Student: The target is the BRCT domain of the chimpanzee breast cancer type 1 susceptibility protein homolog: STERVNKRMSMVVSGLTPEEFMLVYKFARKHHITLTNLITEETTHVVMKTDAEFVCERTLKYFLGIAGGKWVVSYFWVTQSIKERKMLNEHDFEV

The starting binder is an antibody Fv: VH: EVQLVESGGGLVQPGGSLRLSCAASGFTLSDYRIHWVRQAPGKGLEWVAYIRAGDGSTYYADSVKGRFTISADTSKNTAYLQMNSLRAEDTAVYYCARASSGGGEYTGDFAYWGQGTLVTVSS VL: DIQMTQSPSSLSASVGDRVTITCRASQSIFSNLAWYQQKPGKAPKLLIYSASTLQSGVPSRFSGSRSGTDFTLTISSLQPEDFATYYCQQAISPFFATFGQGTKVEIK

Here is the predicted structure of the unmutated complex.
């Protein structure tokens, strides 16, 4: 359910500016998604700074996310979800 | 072994300038964020600034914006804090610190600190 | 702005006592909180990160916990070498840090 998904969700971010980070932080608080600076086995999502074509810099978090089978999604997943006032499907923003 | 060594502290008059150095060893500076944290005598810790040495991105505390400039020389594996227009309230021990986790950009806690260098601003 | 409020500002305890220091964040930082120990004339030493994870080399008498925006550092049996000032720090932001004002622990 949505409740179980939100309670189990844990995000890290990579490549964001201070302003972009603060937006993700507000998003995480609103939706009760855990936000950490360290990627762990508990991490479900890696939110990447990307261009409009979802191309990102391949950082350590990117590689660990891929290797760990986590959602590696564009930052646009967050911004579009905020715009639409609901948490959008990760598949549409996969890097 | 990760090490940070600060230098450049000293006595300076109000309005003066001073440049602090943070020499890094045991890791490549360009892969990490370096922060300056200061502590006035008898007071708590105050974050001052950071730099991501790889791309030169910086961010400053409001109390030092416009007066302090953080920089890095990756060929010397050294970060710097240029302090201009110094005031009495800038008197502190200045520490450089590196983020705890690999990648540098990803952590807000600090496992690696230098020994600190004292800056005294006094007329 | 994320503010960190520590209490108490100081305390005195005997060797062997359980000591508890608290830190409150002005808004949710999830589990992204660090605790530091600082002895006079020395740099801060990281004790705990992610609210409850002990840094390598730190004695097991130190522990951390979280309840909402309230965080606690506990020393289960105070030792003479634990005389120090302790700071909490929000670690949610990779760009800036916010520290509590500190708690001085004195040992009788």
């Amino acid at each position: 359910s949505t409740e179980r998904v939100n309670k189990r969700m844990s995000m890290v971010v990579s490549g964001l500016t201070p302003e972009e980070f603060m937006l993700v932080y507000k998003f995480a608080r609103k939706h009760h998604i855990t936000l950490t600076n360290l990627i762990t086995e508990e991490t479900t999502h890696v939110v990447m700074k990307t261009d409009a074509e979802f191309v990102c810099e391949r950082t350590l978090k990117y590689f660990l996310g891929i290797a760990g089978g986590k959602w590696v999604v564009s930052y646009f997943w967050v911004t579009q979800s905020i715009k639409e006032r609901k948490m959008l499907n990760e598949h549409d923003f996969e890097v | 072994e990760v090490q940070l060594v600060e230098s450049g502290g000293g006595l300076v008059q109000p309005g003066g300038s001073l440049r602090l150095s943070c020499a890094a060893s045991g890791f490549t500076l360009s892969d990490y964020r370096i922060h300056w944290v200061r502590q006035a005598p008898g007071k708590g810790l105050e974050w001052v600034a950071y730099i991501r040495a790889g791309d030169g991105s910086t961010y400053y505390a409001d109390s030092v914006k416009g007066r302090f400039t953080i920089s890095a020389d990756t060929s010397k594996n050294t970060a710097y804090l240029q302090m201009n227009s110094l005031r009495a309230e800038d008197t502190a021990v200045y520490y450089c610190a590196r983020a705890s986790s690999g990648g540098g950009e990803y952590t807000g806690d600090f496992a690696y600190w230098g020994q600190g260098t004292l800056v005294t601003v006094s007329s | 702005d994320i503010q960190m409020t520590q209490s108490p500002s100081s305390l005195s305890a005997s060797v062997g006592d359980r000591v508890t220091i608290t830190c409150r964040a002005s808004q949710s930082i999830f589990s992204n909180l660090a605790w530091y120990q600082q002895k006079p004339g020395k740099a801060p030493k990281l004790l705990i990160y992610s609210a409850s994870t002990l840094q390598s080399g730190v004695p097991s008498r130190f522990s951390g916990s979280r309840s909402g925006t309230d965080f606690t550092l506990t020393i289960s049996s105070l030792q003479p070498e634990d005389f120090a000032t302790y700071y909490c720090q929000q670690a949610i932001s990779p760009f800036f840090a916010t520290f509590g004002q500190g708690t001085k622990v004195e040992i009788k």

Where do they meet?

Tutor: Every structure and binding outcome here is computed, not measured. Numbering runs sequentially along each chain. The light chain covers a target helix bearing Pro18, Phe21 and Tyr25, and the loop from Ile33 to Asn37. Heavy CDR-H3 reaches target Leu38 and Ser14.

Student: The first trial makes light F30L and I92V. Phe30 lies against target Tyr25, Ala28, Arg29 and Ile33 through Leu35, and Ile92 against target Tyr25 and Leu35. Which is predicted to bind more tightly, the variant or the reference, our best design so far?

Tutor: The reference, by far. The variant cannot be placed reliably. Shrinking both side chains may leave this hydrophobic patch poorly filled.

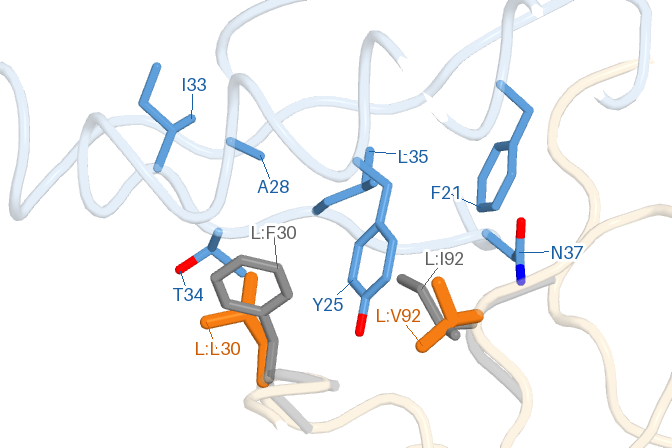
Light F30L and I92V overlaid on the earlier pose near target Tyr25 and Leu35, with old side chains gray, new ones orange and target residues blue. Each close-up shows one of several predicted models, with close polar atoms joined by dashes; the description keeps to bonds found in a majority of the models.

Student: Heavy A99L and G102Y change residues with no steady target contact. True or false: predicted binding stays about equal?

Tutor: False; it improves, and both mutations enter the reference. Heavy Tyr102 only grazes target Leu38, and heavy Leu99 makes no steady contact, so the contacts hardly explain the gain.

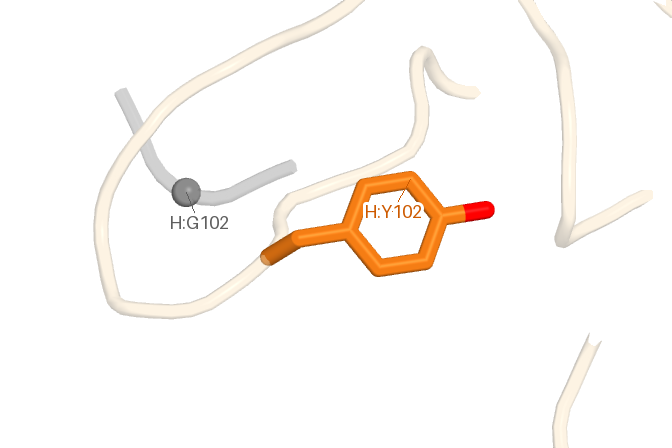
Heavy G102Y, with the old binder overlaid on the new pose.

Student: Light Ser28 has a backbone hydrogen bond to target Tyr25, light Tyr49 grazes target Leu38, and light Pro94 rests on target Phe21. What affinity change is expected from S28G, Y49D and P94D?

Tutor: A decrease. Light Gly28 keeps the bond, but Asp49 loses contact, and Asp94 leaves target Phe21 to brush Asn37. Lost proline packing may contribute, though the mutations aren't separated.

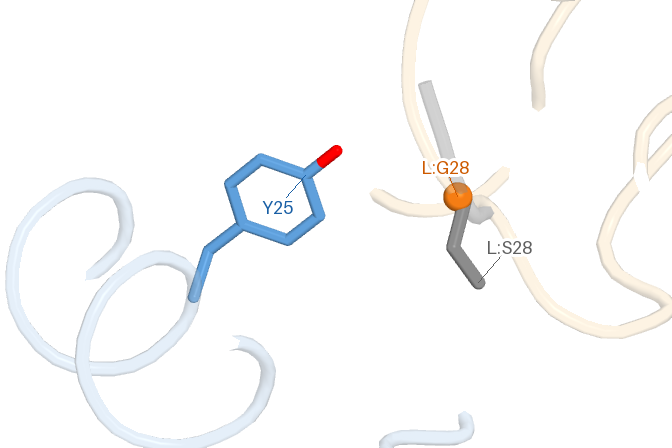
Light S28G beside target Tyr25.

Student: Light Ile29 just reaches target Tyr25. Is the design predicted to bind worse after I29W?

Tutor: Yes, far worse, with no dependable pose. This position usually supports CDR-L1 from within, so tryptophan may distort the loop.

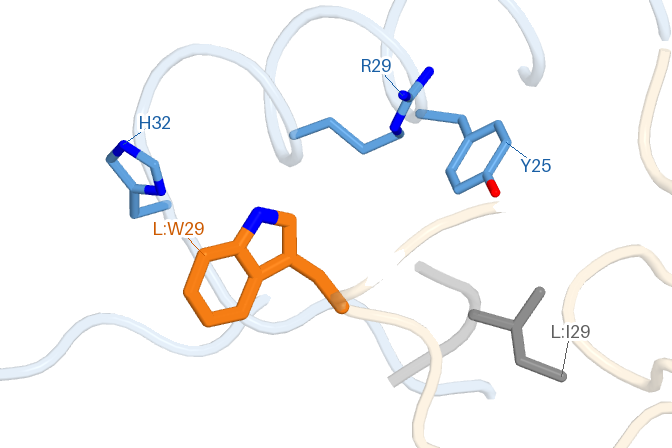
Light I29W overlaid on the earlier pose, with target Tyr25, Arg29 and His32.

Student: Take heavy Y59W and G103R with light F96E. The old residues respectively meet target Pro18, graze Leu60 and cover Met22. Is the modelled effect enhancing, neutral or detrimental?

Tutor: Detrimental. Heavy Trp59 adds target Glu19 and heavy Arg103 leans on target Leu60, but light Glu96 scarcely reaches Met22. Putting a charge beside that methionine plausibly outweighs the added contacts.

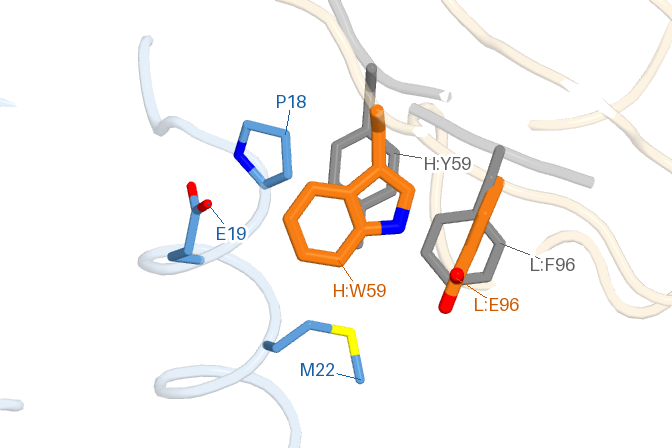
Heavy Y59W and light F96E, with target Pro18, Glu19 and Met22.

Student: Next come light Y49F, I92L and F95Y. Tyr49 grazes target Leu38, Ile92 meets target Tyr25 and Leu35 with a backbone bond to Asn37, and Phe95 covers target Thr17, Pro18 and Phe21. Do they reduce predicted binding?

Tutor: Yes, greatly, and no convincing pose emerges. Even conservative swaps may spoil a close fit, but I can't single one out.

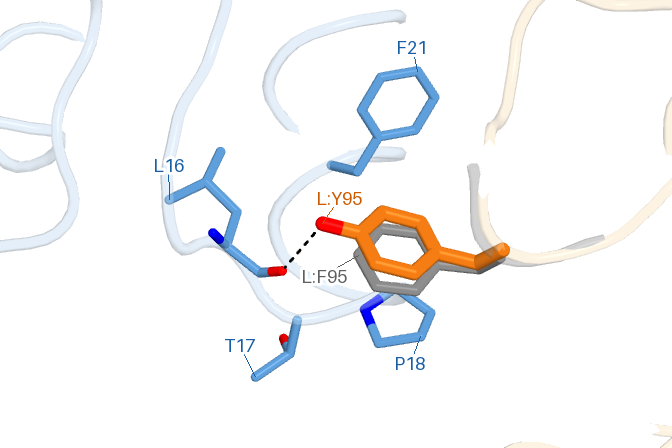
Light F95Y with target Leu16, Thr17, Pro18 and Phe21.

Student: Heavy Thr107 sits against target Leu38, and light Ser93 against target Phe21. Which is expected to bind more tightly, the T107P and S93N variant or the reference?

Tutor: The reference. Both contacts disappear, heavy Pro107 merely brushes target Asn37, and the pose shifts, trading light-chain contacts for heavy-chain ones. Proline may bend CDR-H3 unfavorably.

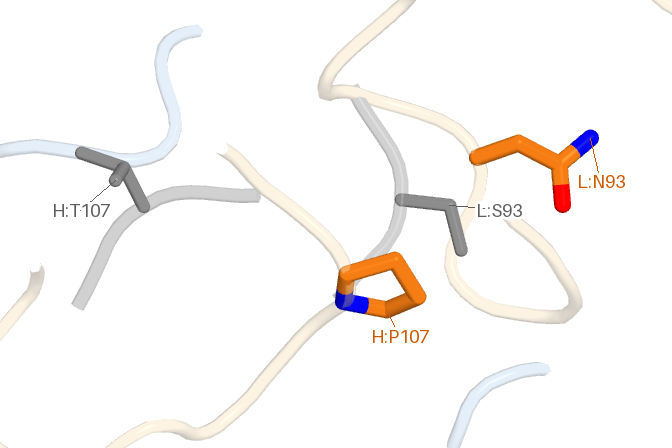
Heavy T107P and light S93N, with the old binder overlaid on the new pose.

Student: Now heavy Y59W joins light S93F and F95G, all at residues touching target Pro18 or Phe21. True or false: predicted binding about equals the reference's?

Tutor: True, so the reference stays. Light Phe93 spans target Phe21, Met22 and Tyr25, perhaps making up for light Gly95, which only skims target Pro18. The pose also shifts, heavy Trp59 adds target Glu19, and heavy Arg52 forms a salt bridge with target Glu57, so the compensation could lie elsewhere.

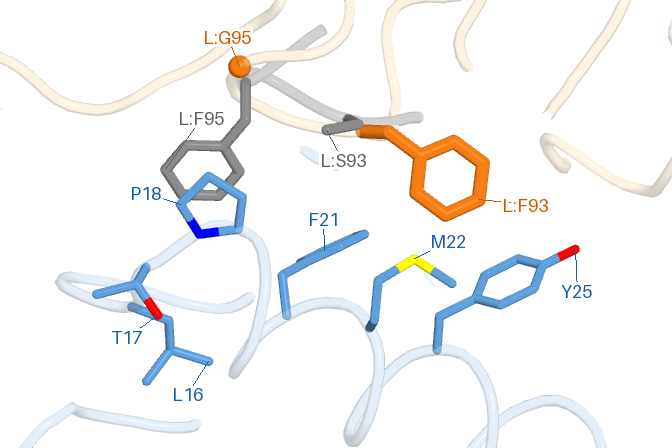
Light S93F and F95G, with target Pro18, Phe21, Met22 and Tyr25.

Student: Heavy Glu105 lies against target Ile39, Leu60 and Lys61. What affinity change is expected from E105Q?

Tutor: A large increase, making this the reference. Gln105 contacts target Leu38, Ile39 and Leu64 and hydrogen-bonds to Ile39's backbone. A neutral amide is probably easier to bury among these hydrophobic residues, and it can donate a hydrogen bond where a carboxylate cannot.

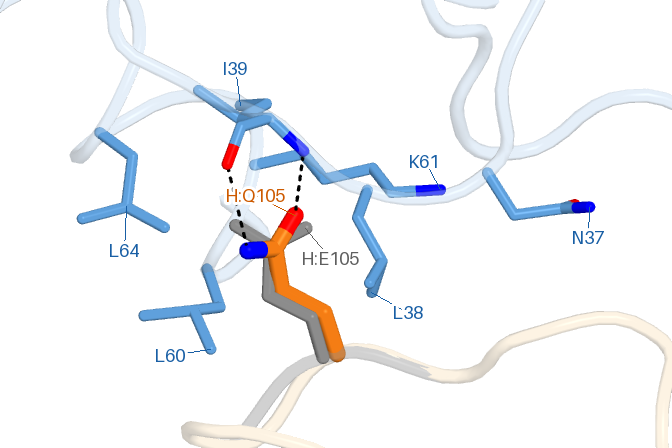
Heavy E105Q with target Leu38, Ile39, Leu60, Lys61 and Leu64.

Student: Light Phe30 still bridges the target's helix and loop. Is predicted binding worse after F30Y?

Tutor: Yes. Tyr30 keeps target Ile33 through Leu35 and hydrogen-bonds to Ile33's backbone, but loses its packing against Tyr25, Ala28 and Arg29. The bond apparently doesn't repay that loss.

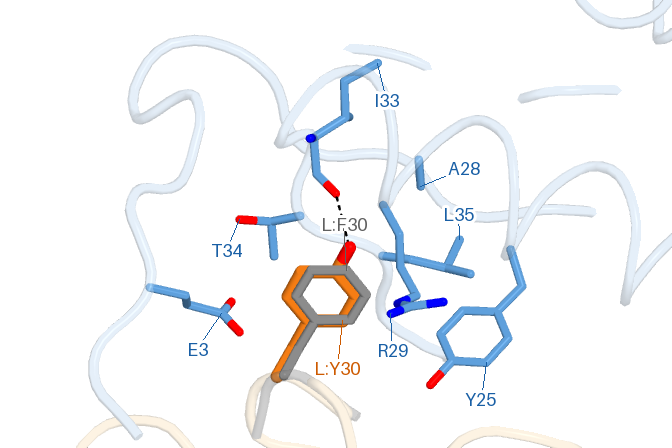
Light F30Y with target Tyr25, Ala28, Arg29 and Ile33 through Leu35.

Student: Pair light F30Y with P94L, replacing the proline against target Phe21. Is the modelled effect enhancing, neutral or detrimental?

Tutor: Detrimental. Light Tyr30 bonds to the backbones of target Ala28, Arg29 and Ile33, while light Leu94 exchanges target Phe21 for Asn37. The heavy chain loses some packing at target Leu38 and Leu64. Again, hydrogen bonds seem not to offset lost packing.

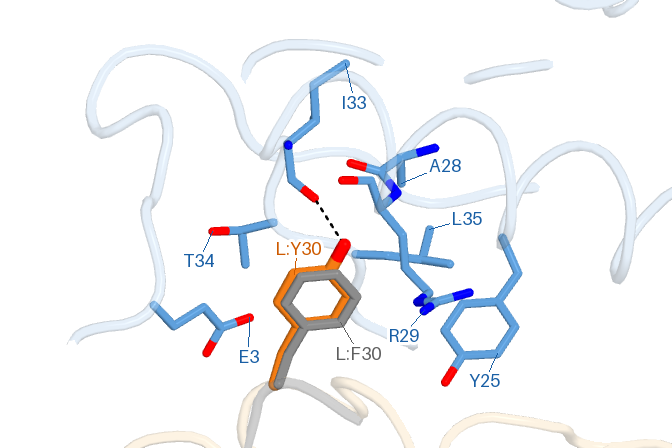
Light F30Y with target Ala28, Arg29 and Ile33.

Student: Heavy Tyr59 rests on target Pro18, while heavy Gly104 and Gly108 skim target Leu60 and Asn37. Do Y59F, G104S and G108Y reduce predicted binding?

Tutor: Yes. The first two keep their contacts and Tyr108 presses against target Asn37, but light Ile92 loses its bond to that residue, and heavy Tyr102 and light Ser93 lose packing. The new ring may crowd its neighbors.

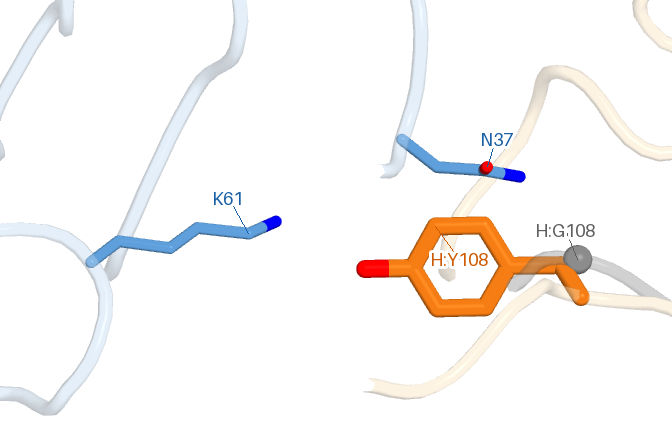
Heavy G108Y with target Asn37 and Lys61.

Student: Heavy Y102E with light P94D and F95A replaces rings touching target Leu38, Phe21, Pro18 and Thr17. Which is predicted to bind more tightly, variant or reference?

Tutor: The reference, by a wide margin. The variant has no trustworthy pose. Stripping those rings while adding charges probably removes too much nonpolar surface.

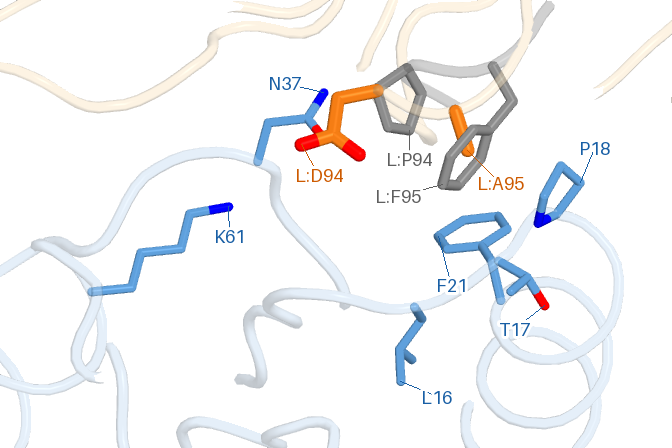
Light F95A and P94D, with target Thr17, Pro18, Phe21 and Asn37.

Student: Heavy Q105W changes the residue bonded to target Ile39, and light I92D the one against target Tyr25 and Leu35. True or false: together they leave predicted binding about equal?

Tutor: False; it is far worse, and the pose is uncertain. Tryptophan sacrifices the amide and aspartate brings charge to a hydrophobic patch. Either could be responsible.

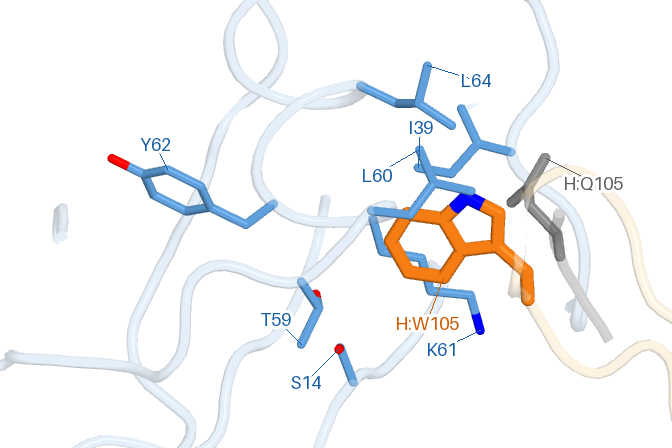
Heavy Q105W overlaid on the earlier pose, with target Ile39, Leu60, Lys61 and Leu64.

Student: Heavy Tyr106 grazes target Asn37 and Leu38. What affinity change is expected from Y106D plus light F30Y and P94L, which alter the helix-to-loop bridge and a contact with target Phe21?

Tutor: An increase, and all three enter the reference. Light Tyr30 holds the target loop and bonds to Ile33's backbone, while light Leu94 brushes target Asn37. The light pair alone did worse against the same reference, so Y106D makes the difference in this combination. Contacts don't explain why, since heavy Asp106 grazes the same residues as before.

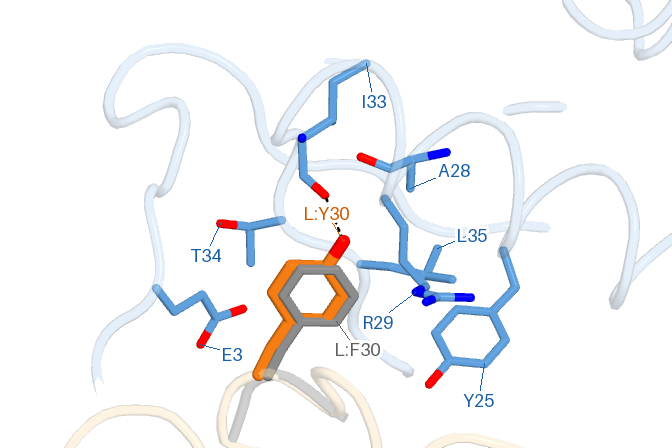
Light F30Y with target Tyr25, Ile33, Thr34 and Leu35.

Student: Consider heavy G104F with light S28N and F96M. The old residues respectively skim target Leu60, bond to Tyr25 and cover Met22. Is predicted binding worse?

Tutor: Yes, far worse. Heavy Phe104 settles against target Leu60 and light Asn28 keeps the backbone bond, but light Met96 loses contact. Heavy Thr107 and Gly108 release target Asn37, although the light chain gains contacts there. Losing the ring at light 96 or flexibility at heavy 104 could matter.

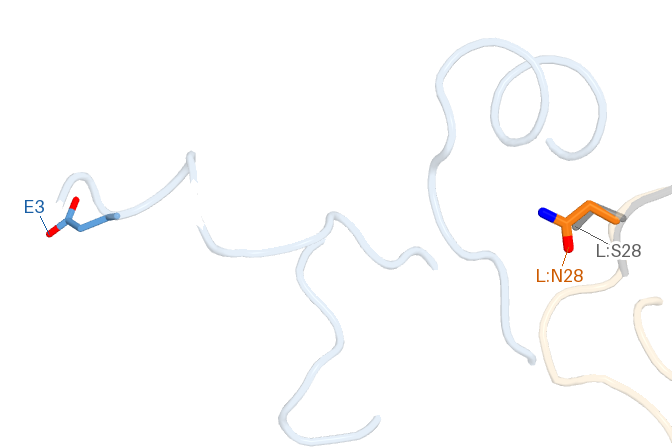
Light S28N with target Glu3.

Student: Heavy Thr107 meets target Asn37 and Leu38, and light Tyr30 holds target Ile33 through Leu35. Is the modelled effect of T107F with Y30L enhancing, neutral or detrimental?

Tutor: Strongly detrimental, with no reliable pose. Both trials with leucine at light 30 fare badly, suggesting a ring matters, though each includes another mutation.

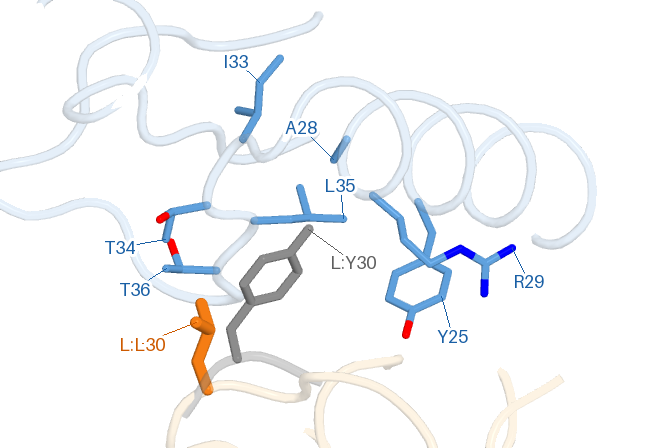
Light Y30L with target Tyr25, Ile33, Thr34 and Leu35.

Student: Which design is best overall?

Tutor: The one carrying heavy A99L, G102Y, E105Q and Y106D with light F30Y and P94L. Its interface is confidently modelled, and it is predicted to bind far better than the start: VH: EVQLVESGGGLVQPGGSLRLSCAASGFTLSDYRIHWVRQAPGKGLEWVAYIRAGDGSTYYADSVKGRFTISADTSKNTAYLQMNSLRAEDTAVYYCARLSSYGGQDTGDFAYWGQGTLVTVSS VL: DIQMTQSPSSLSASVGDRVTITCRASQSIYSNLAWYQQKPGKAPKLLIYSASTLQSGVPSRFSGSRSGTDFTLTISSLQPEDFATYYCQQAISLFFATFGQGTKVEIK

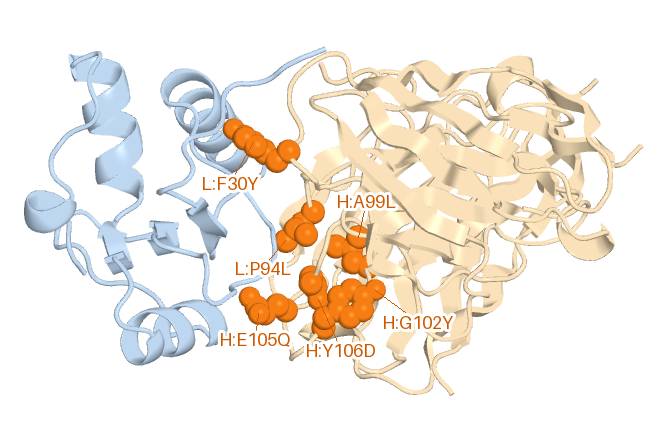
The whole final complex, with the target pale blue, the binder pale orange and side chains that differ from the start as orange spheres.

Student: What does this target want from a binder?

Tutor: The predictions favor nonpolar cover from the light chain: an aromatic ring at 30 against target Ile33 through Leu35, Ile92 against target Tyr25 and Leu35, Phe95 over target Pro18 and Phe21, and Phe96 on target Met22. Much of that evidence comes from combined mutations, and light Phe95 is dispensable in one variant carrying light Phe93.

On the heavy chain, the clearest preference is neutral glutamine at 105, bonded to target Ile39's backbone. Small heavy Thr107 and Gly108 appear to suit the space around target Asn37. Heavy Leu99 and Tyr102 are favored as a pair, and heavy Asp106 alongside light Tyr30 and Leu94.

The predictions argue against charges on the light chain's hydrophobic contacts, tryptophan at light 29, and probably bulky rings at heavy 104, 105, 107 and 108. Extra hydrogen bonds alone don't improve expected affinity here when they come at the cost of packing.